A protein surface that mixes exposed aliphatic side chains with arginines, amides and bare backbone poses an awkward chemical problem: a binder has to cover the greasy parts without stranding the polar groups away from water. The site here was such a surface, mostly helical, on a STAS domain-containing protein from Actinomycetes.

Target sequence: MTEPGKIIVNTTRVNTTVIMNCSGDLDVTTAAILERQIEDALRTDPAAIVVDLTELDFLAARGMNVLIAATGRLGDRVKFLVVADGPKTRRPMTLIGVDNQVSLHPTRATALAAVDPAGPGATLSV

Starting minibinder, 73 residues: SYPDRFFAEQAEQLYKQLKEQLRKADGELAKQFEEEVNKIVEEYKKTGDVDEYLDKLFAAFLKFEKKYEEVMQ

Folding the sequences together gives this model.
Amino acid sequence: MTEPGKIIVNTTRVNTTVIMNCSGDLDVTTAAILERQIEDALRTDPAAIVVDLTELDFLAARGMNVLIAATGRLGDRVKFLVVADGPKTRRPMTLIGVDNQVSLHPTRATALAAVDPAGPGATLSV
Amino acid sequence: SYPDRFFAEQAEQLYKQLKEQLRKADGELAKQFEEEVNKIVEEYKKTGDVDEYLDKLFAAFLKFEKKYEEVMQ
Repeated sequence: MTEPGKIIVNTTRVNTTVIMNCSGDLDVTTAAILERQIEDALRTDPAAIVVDLTELDFLAARGMNVLIAATGRLGDRVKFLVVADGPKTRRPMTLIGVDNQVSLHPTRATALAAVDPAGPGATLSV
Repeated sequence: SYPDRFFAEQAEQLYKQLKEQLRKADGELAKQFEEEVNKIVEEYKKTGDVDEYLDKLFAAFLKFEKKYEEVMQ
């Protein structure tokens, strides 16, 4: 359990996708931490960034803004996907309409499937 | 910059929608909702803290949406 007013972002990489597993609070006091982690991940030139909020305890409007801003800023260059399910994260976002602004997925598996939905037909792998 | 326009527009739409739903189901519950929102607005006028305002406002919407669902059971 993450202390109040703190966020822990545990970053891993699967192929060219960076996965950020967030726990704790994503709010006005912690939003900059996630923003910095996204910026750092971009410097590695990933194909996609997945922010996984499954373990997050609290999501404030400021945190939702980070997700909206990242989606708009990354555009088509880097796919930006969010994993959220349940009443602490997904429900507030769907209530407010953030799901119209951000690519929301109920599981990490569905988010990862969306990273490359049509890719394998274009090139042969070794 | 904070996308205040997006959150403000969503809050206004949700407020109008939920108030109407509550009014049809339970006029007293609708009155309680309006009073709670008015208090949050008055606090915002005193503090100017938009983050606190939005968080309290959306928390109120979630609370009263749950109350609406309970009445409709």

The binder faced the target with helices 1 and 3. Each step made one or two swaps in the baseline, the best binder up to that point. Every structure and outcome below was computed, so the rankings reflect predictions and no laboratory measurement.

## Step 1: positions 7 and 54

Swapping F to M at position 7 and L to M at position 54 gave a predicted gain, and both swaps entered the baseline. Binder F7 had lain against target M64, N65, I68 and I96; M7 kept M64 and I96 and reached A61. Binder M54 only grazed target A61, where the leucine had packed, and binder Y2 moved from target R62 and N65 to I68 and Q101, hydrogen bonding to the latter. Flexible methionines may have let the helices settle differently, though neither swap could be credited alone.

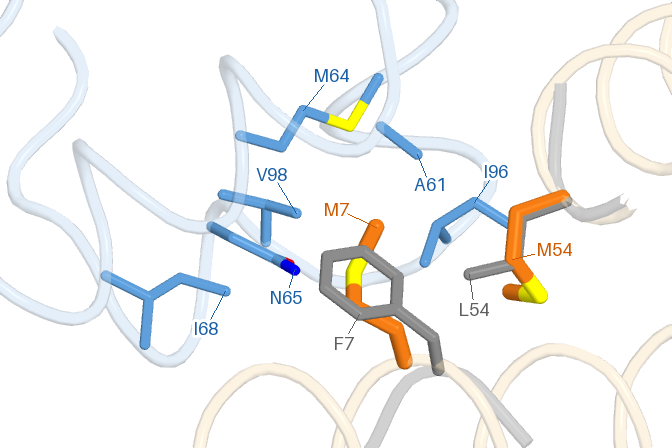
F to M at position 7 and L to M at position 54 near target A61, M64 and I96, with old side chains gray, new ones orange and target residues blue. Dashes in these pictures mark polar contacts in a single prediction; only those that persist from model to model count as bonds in the text.

## Step 2: positions 3 and 65

The variant with P to R at position 3 and E to Q at position 65 ranked far lower. Binder P3 had rested on target N65, I68 and A69, while binder E65 had formed a salt bridge with target R91. The variant could not be placed reliably. Either a long charged chain in the proline's place or the neutralized acid might have been responsible.

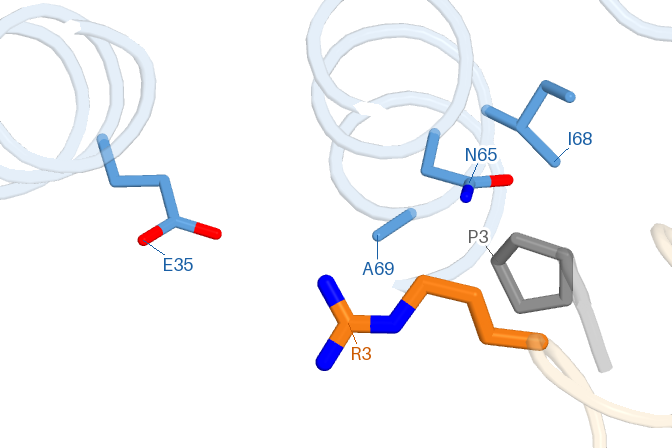
P to R at position 3, with target N65, I68 and A69.

## Step 3: positions 54 and 55

Changing M to V at position 54 and D to W at position 55 made predicted affinity fall sharply. Binder M54 had hardly met the target, but D55 had sat against target A60 and hydrogen bonded to the backbone of A61. No dependable binding mode emerged. Tryptophan cannot accept a hydrogen bond as aspartate does, a plausible cause, although the valine may have contributed.

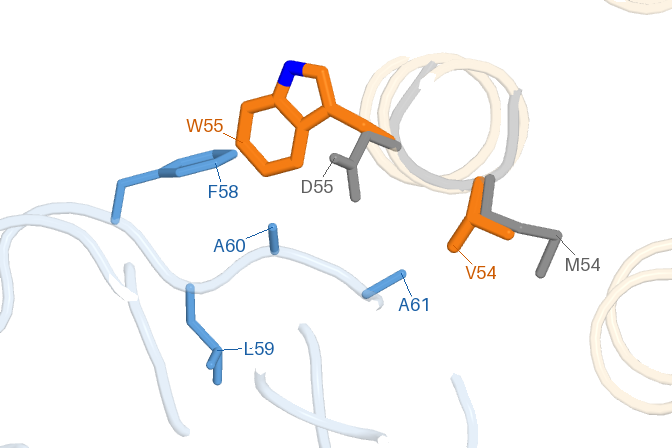
D to W at position 55 and M to V at position 54, overlaid on the earlier pose beside target A60 and A61.

## Step 4: position 51

A single swap, D to L at position 51, brought a large predicted loss. The aspartate had touched target V28 and formed a salt bridge with target R62. Leucine lay against target A61 and R62 but offered no charge, and binder L62 lost target P92. Nonpolar contact with the arginine was apparently a poor substitute for an ion pair.

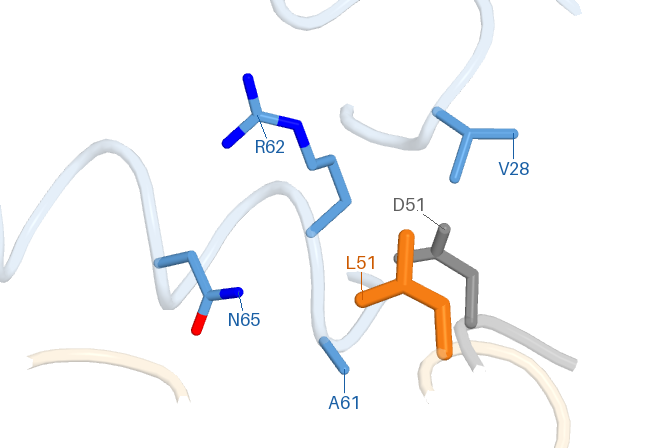
D to L at position 51, with target V28, A61 and R62.

## Step 5: positions 4 and 65

Together, D to K at position 4 and E to M at position 65 were computed to be strongly unfavorable. Binder D4 had hydrogen bonded to target N65, and binder E65 had paired with target R91; neither replacement held a lasting contact. Binder D51 gained a hydrogen bond to target N65, but binder M7, L14 and D51 lost target M64, L95 and V28, respectively. Removing the two acids seemed to loosen the packing between them.

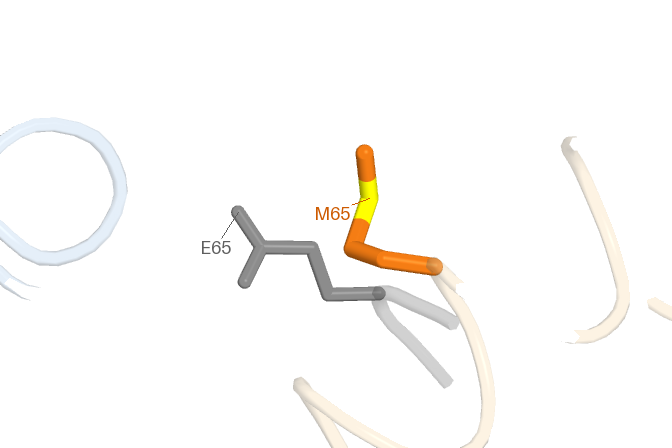
E to M at position 65, with the old binder overlaid on the new pose and no target residue near enough to draw.

## Step 6: position 6

Predicted affinity fell steeply with F to R at position 6. The phenyl ring had touched target I68, G97, V98 and Q101, whereas arginine kept only Q101. Binder Y2 also lost its hold on target I68 and Q101. A flexible, charged chain was probably ill suited to replace a flat ring on this partly nonpolar patch.

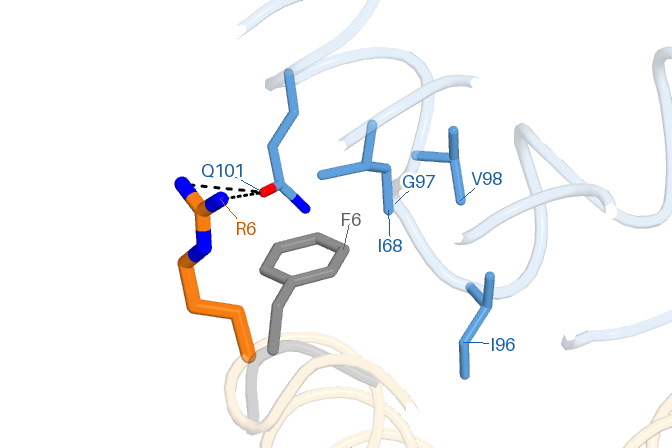
F to R at position 6, with target I68, G97, V98 and Q101.

## Step 7: positions 6 and 7

With F to M at position 6 and M to I at position 7, the design ranked far below the baseline. Binder M6 retained target I68 and Q101 but lost G97 and V98. Binder I7 kept target M64 and traded A61 and I96 for I68. Both replacements were hydrophobic, which suggested that shape mattered at one or both positions.

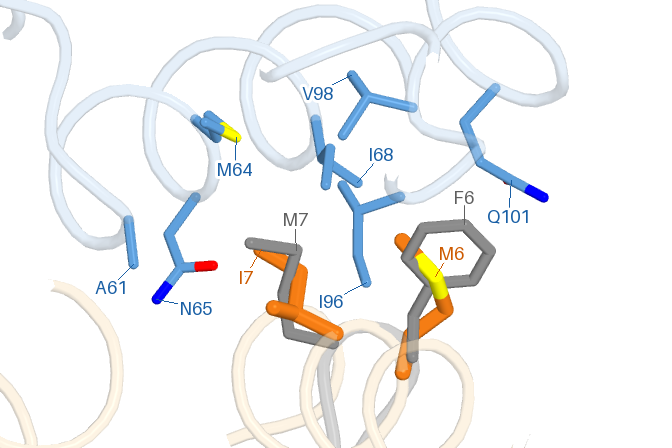
F to M at position 6 and M to I at position 7, with target M64, I68, I96 and Q101.

## Step 8: position 51

Swapping D to Q at position 51 produced a large predicted loss. The aspartate had met target V28 and paired with R62, while the glutamine variant had no trustworthy placement. Since a polar neutral residue and leucine had both fared badly, the negative charge looked like the important feature.

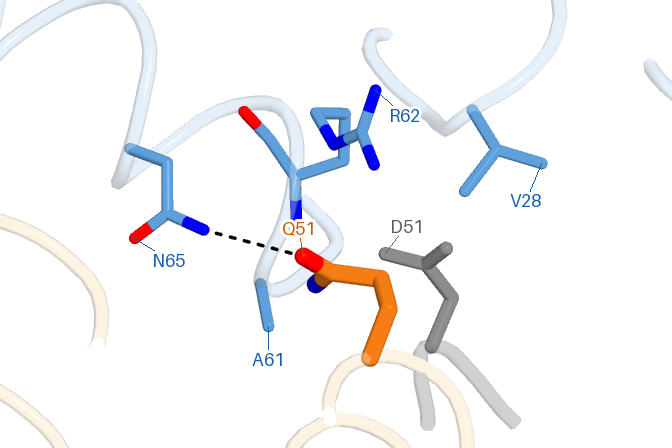
D to Q at position 51, with target V28, R62 and N65.

## Step 9: positions 10 and 58

The pair Q to Y at position 10 and F to M at position 58 ranked lower. Binder Y10 kept target I96 and added G97, and binder M58 kept target A61 and I96 and added M64. Elsewhere, binder M7 gained target N65 and binder F61 gained target L95, while binder F6 lost target V98. These mostly added contacts did not explain the result.

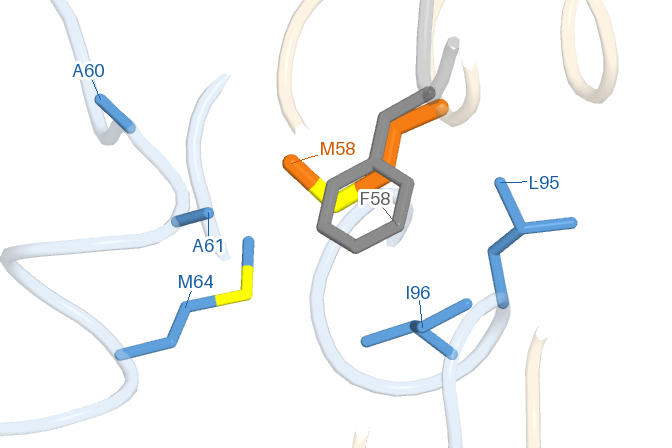
F to M at position 58, with target A61, M64 and I96.

## Step 10: positions 2 and 10

Combining Y to N at position 2 with Q to Y at position 10 was computed to be highly unfavorable. Binder Y2 had leaned on target I68 and hydrogen bonded to Q101, and binder Q10 had touched target I96. The variant's position on the target was uncertain. Asparagine may have been too short to stand in for Y2, but tyrosine at position 10 had also featured in the previous predicted loss.

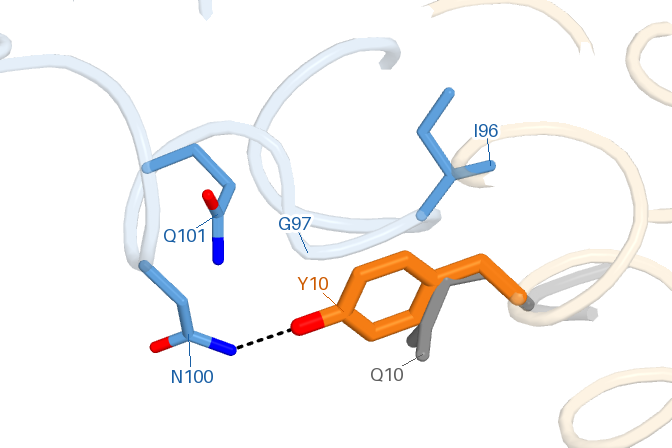
Q to Y at position 10, with target I96 and G97.

## Step 11: position 58

Predicted affinity rose with F to V at position 58, and this variant became the baseline. The phenylalanine had contacted target A61 and I96; valine sat against L95 and I96, although binder L62 lost target P92. Because the swap came alone, it could take the credit. A compact branched side chain may have fitted these aliphatic residues more comfortably than a bulky ring.

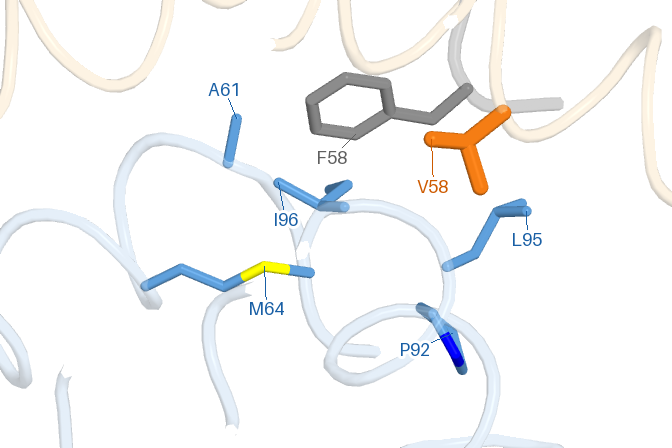
F to V at position 58, with target A61, P92, L95 and I96.

## Step 12: position 55

The swap D to R at position 55 ranked far lower. Aspartate had nestled against target A60 and bonded to the backbone of A61, and with arginine no convincing complex was predicted. The likely need here was a short hydrogen bond acceptor for a backbone NH, which neither arginine nor the earlier tryptophan supplied.

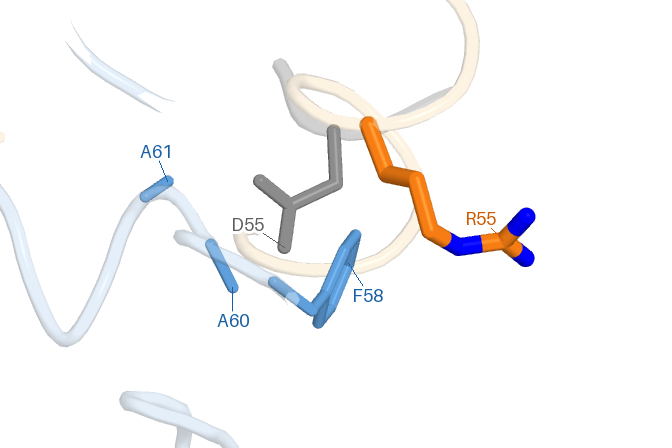
D to R at position 55, with target F58, A60 and A61.

## Step 13: positions 3 and 71

Making P to F at position 3 and V to A at position 71 led to a predicted loss. Binder F3 touched target N65, I68 and A69, as proline had, and position 71 made no stable contact in either form. However, binder Y2 lost its packing against target I68 and Q101, and binder F6 lost target G97. The larger ring may have displaced its neighbors, though an effect of the alanine could not be excluded.

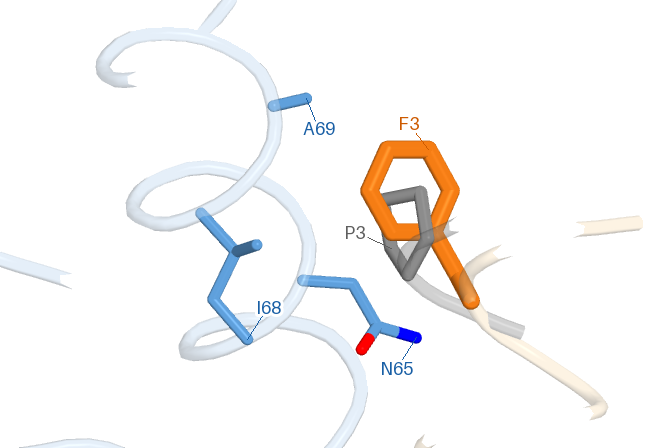
P to F at position 3, with target N65, I68 and A69.

## Step 14: positions 4 and 10

Swapping D to E at position 4 and Q to N at position 10 left the ranking about level, and the baseline was kept. Binder D4 had only brushed target R62 and N65 in this baseline, and E4 made no persistent contact. Binder N10 met target I96 more lightly than Q10 had. Binder F6 gained target I96 and binder M7 gained target N65, while binder P3 lost target I68. Both swaps preserved their functional groups, which may explain the tolerance.

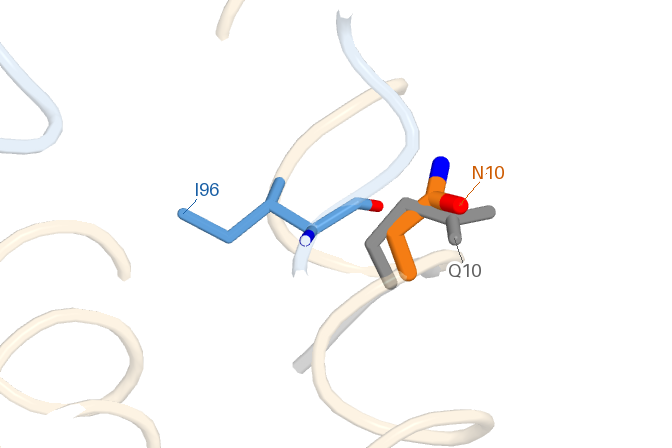
Q to N at position 10, beside target I96.

## Step 15: position 3

On its own, P to Y at position 3 was computed to be unfavorable. Tyrosine kept target I68 and A69 but lost N65, which binder M7 picked up. As in step 13, binder Y2 stopped packing against target Q101 and binder F6 left target G97. The repeat supported the idea that bulk at position 3 disturbed the rest of helix 1.

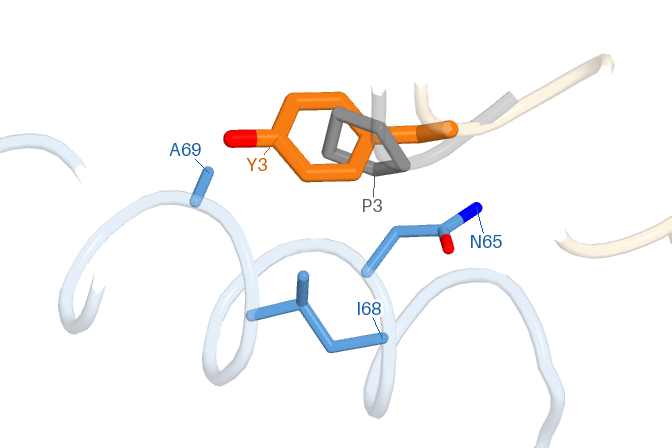
P to Y at position 3, with target N65, I68 and A69.

## Step 16: positions 6 and 14

The variant with F to Y at position 6 and L to F at position 14 ranked higher and became the baseline. Binder Y6 gave up target I68 and V98, stayed against G97 and Q101, and added a hydrogen bond to the G97 backbone. Binder F14 met target L95, as the leucine had. Binder M7 exchanged target A61 for N65 and I68, and binder F61 reached target I96. The new hydroxyl, the broader cover for L95, or both could have accounted for the predicted gain.

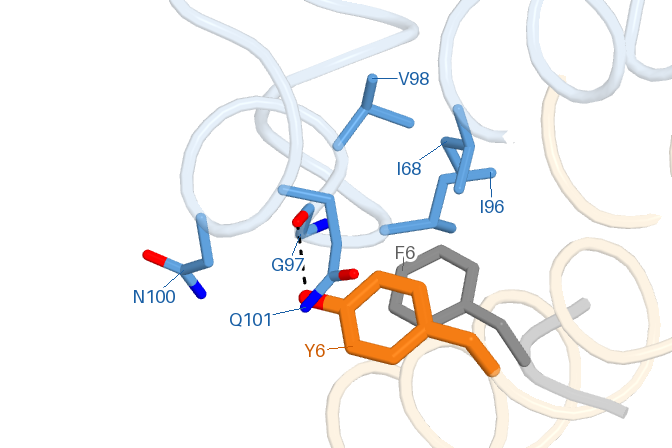
F to Y at position 6, with target I68, G97, V98 and Q101.

## Step 17: positions 6 and 55

After Y to E at position 6 and D to I at position 55, predicted affinity fell a long way. Binder Y6 and D55 had hydrogen bonded to the target backbone at G97 and A61, respectively, and the variant found no reliable orientation. Losing a backbone anchor on each helix was a likely reason, but their shares could not be separated.

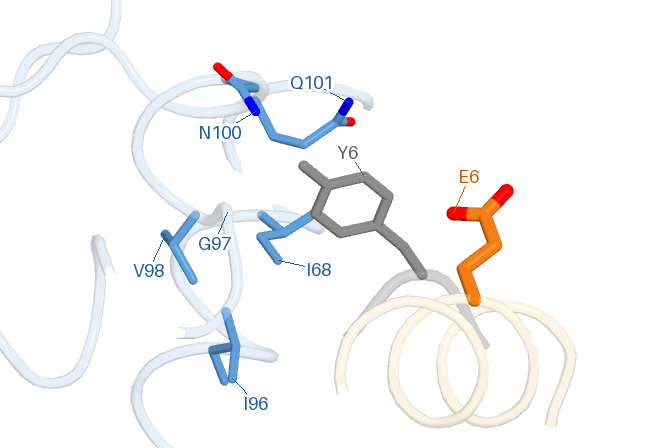
Y to E at position 6, overlaid on the earlier pose near target G97 and Q101.

## The resulting design

The best design overall was that of step 16, which ranked far above the start. It carried F to Y at position 6, F to M at position 7, L to F at position 14, L to M at position 54 and F to V at position 58, and its interface was predicted with confidence.

Final sequence: SYPDRYMAEQAEQFYKQLKEQLRKADGELAKQFEEEVNKIVEEYKKTGDVDEYMDKLVAAFLKFEKKYEEVMQ

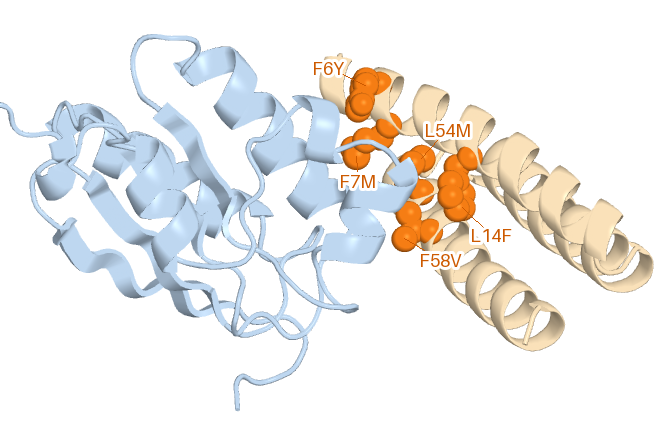
The whole final complex, with the target pale blue, the binder pale orange and side chains that differ from the start as orange spheres.

## What the predictions favored

The predictions favored a closely fitted hydrophobic center. In the final model, binder M7 spread across target M64, N65, I68, I96 and V98, binder V58 met target P92 and I96, and binder F14 covered target L95. Of these choices, only the small branched residue at position 58 was tested alone. Near the start of helix 1, the preferred pattern was a compact proline at position 3 between aromatic rings at positions 2 and 6, where tyrosines could hydrogen bond to target Q101 and the G97 backbone.

Around that center, the predictions favored acids: binder D51 to pair with target R62, and binder D55 to accept a hydrogen bond from the backbone of target A61. Binder E65, opposite target R91, also seemed worth keeping, although it was only changed alongside other swaps. Positions 4 and 10 tolerated a conservative pair of changes. The things to avoid, by these predictions, were neutralizing position 51, replacing the short acid at position 55, adding bulk at position 3 and removing the ring at position 6.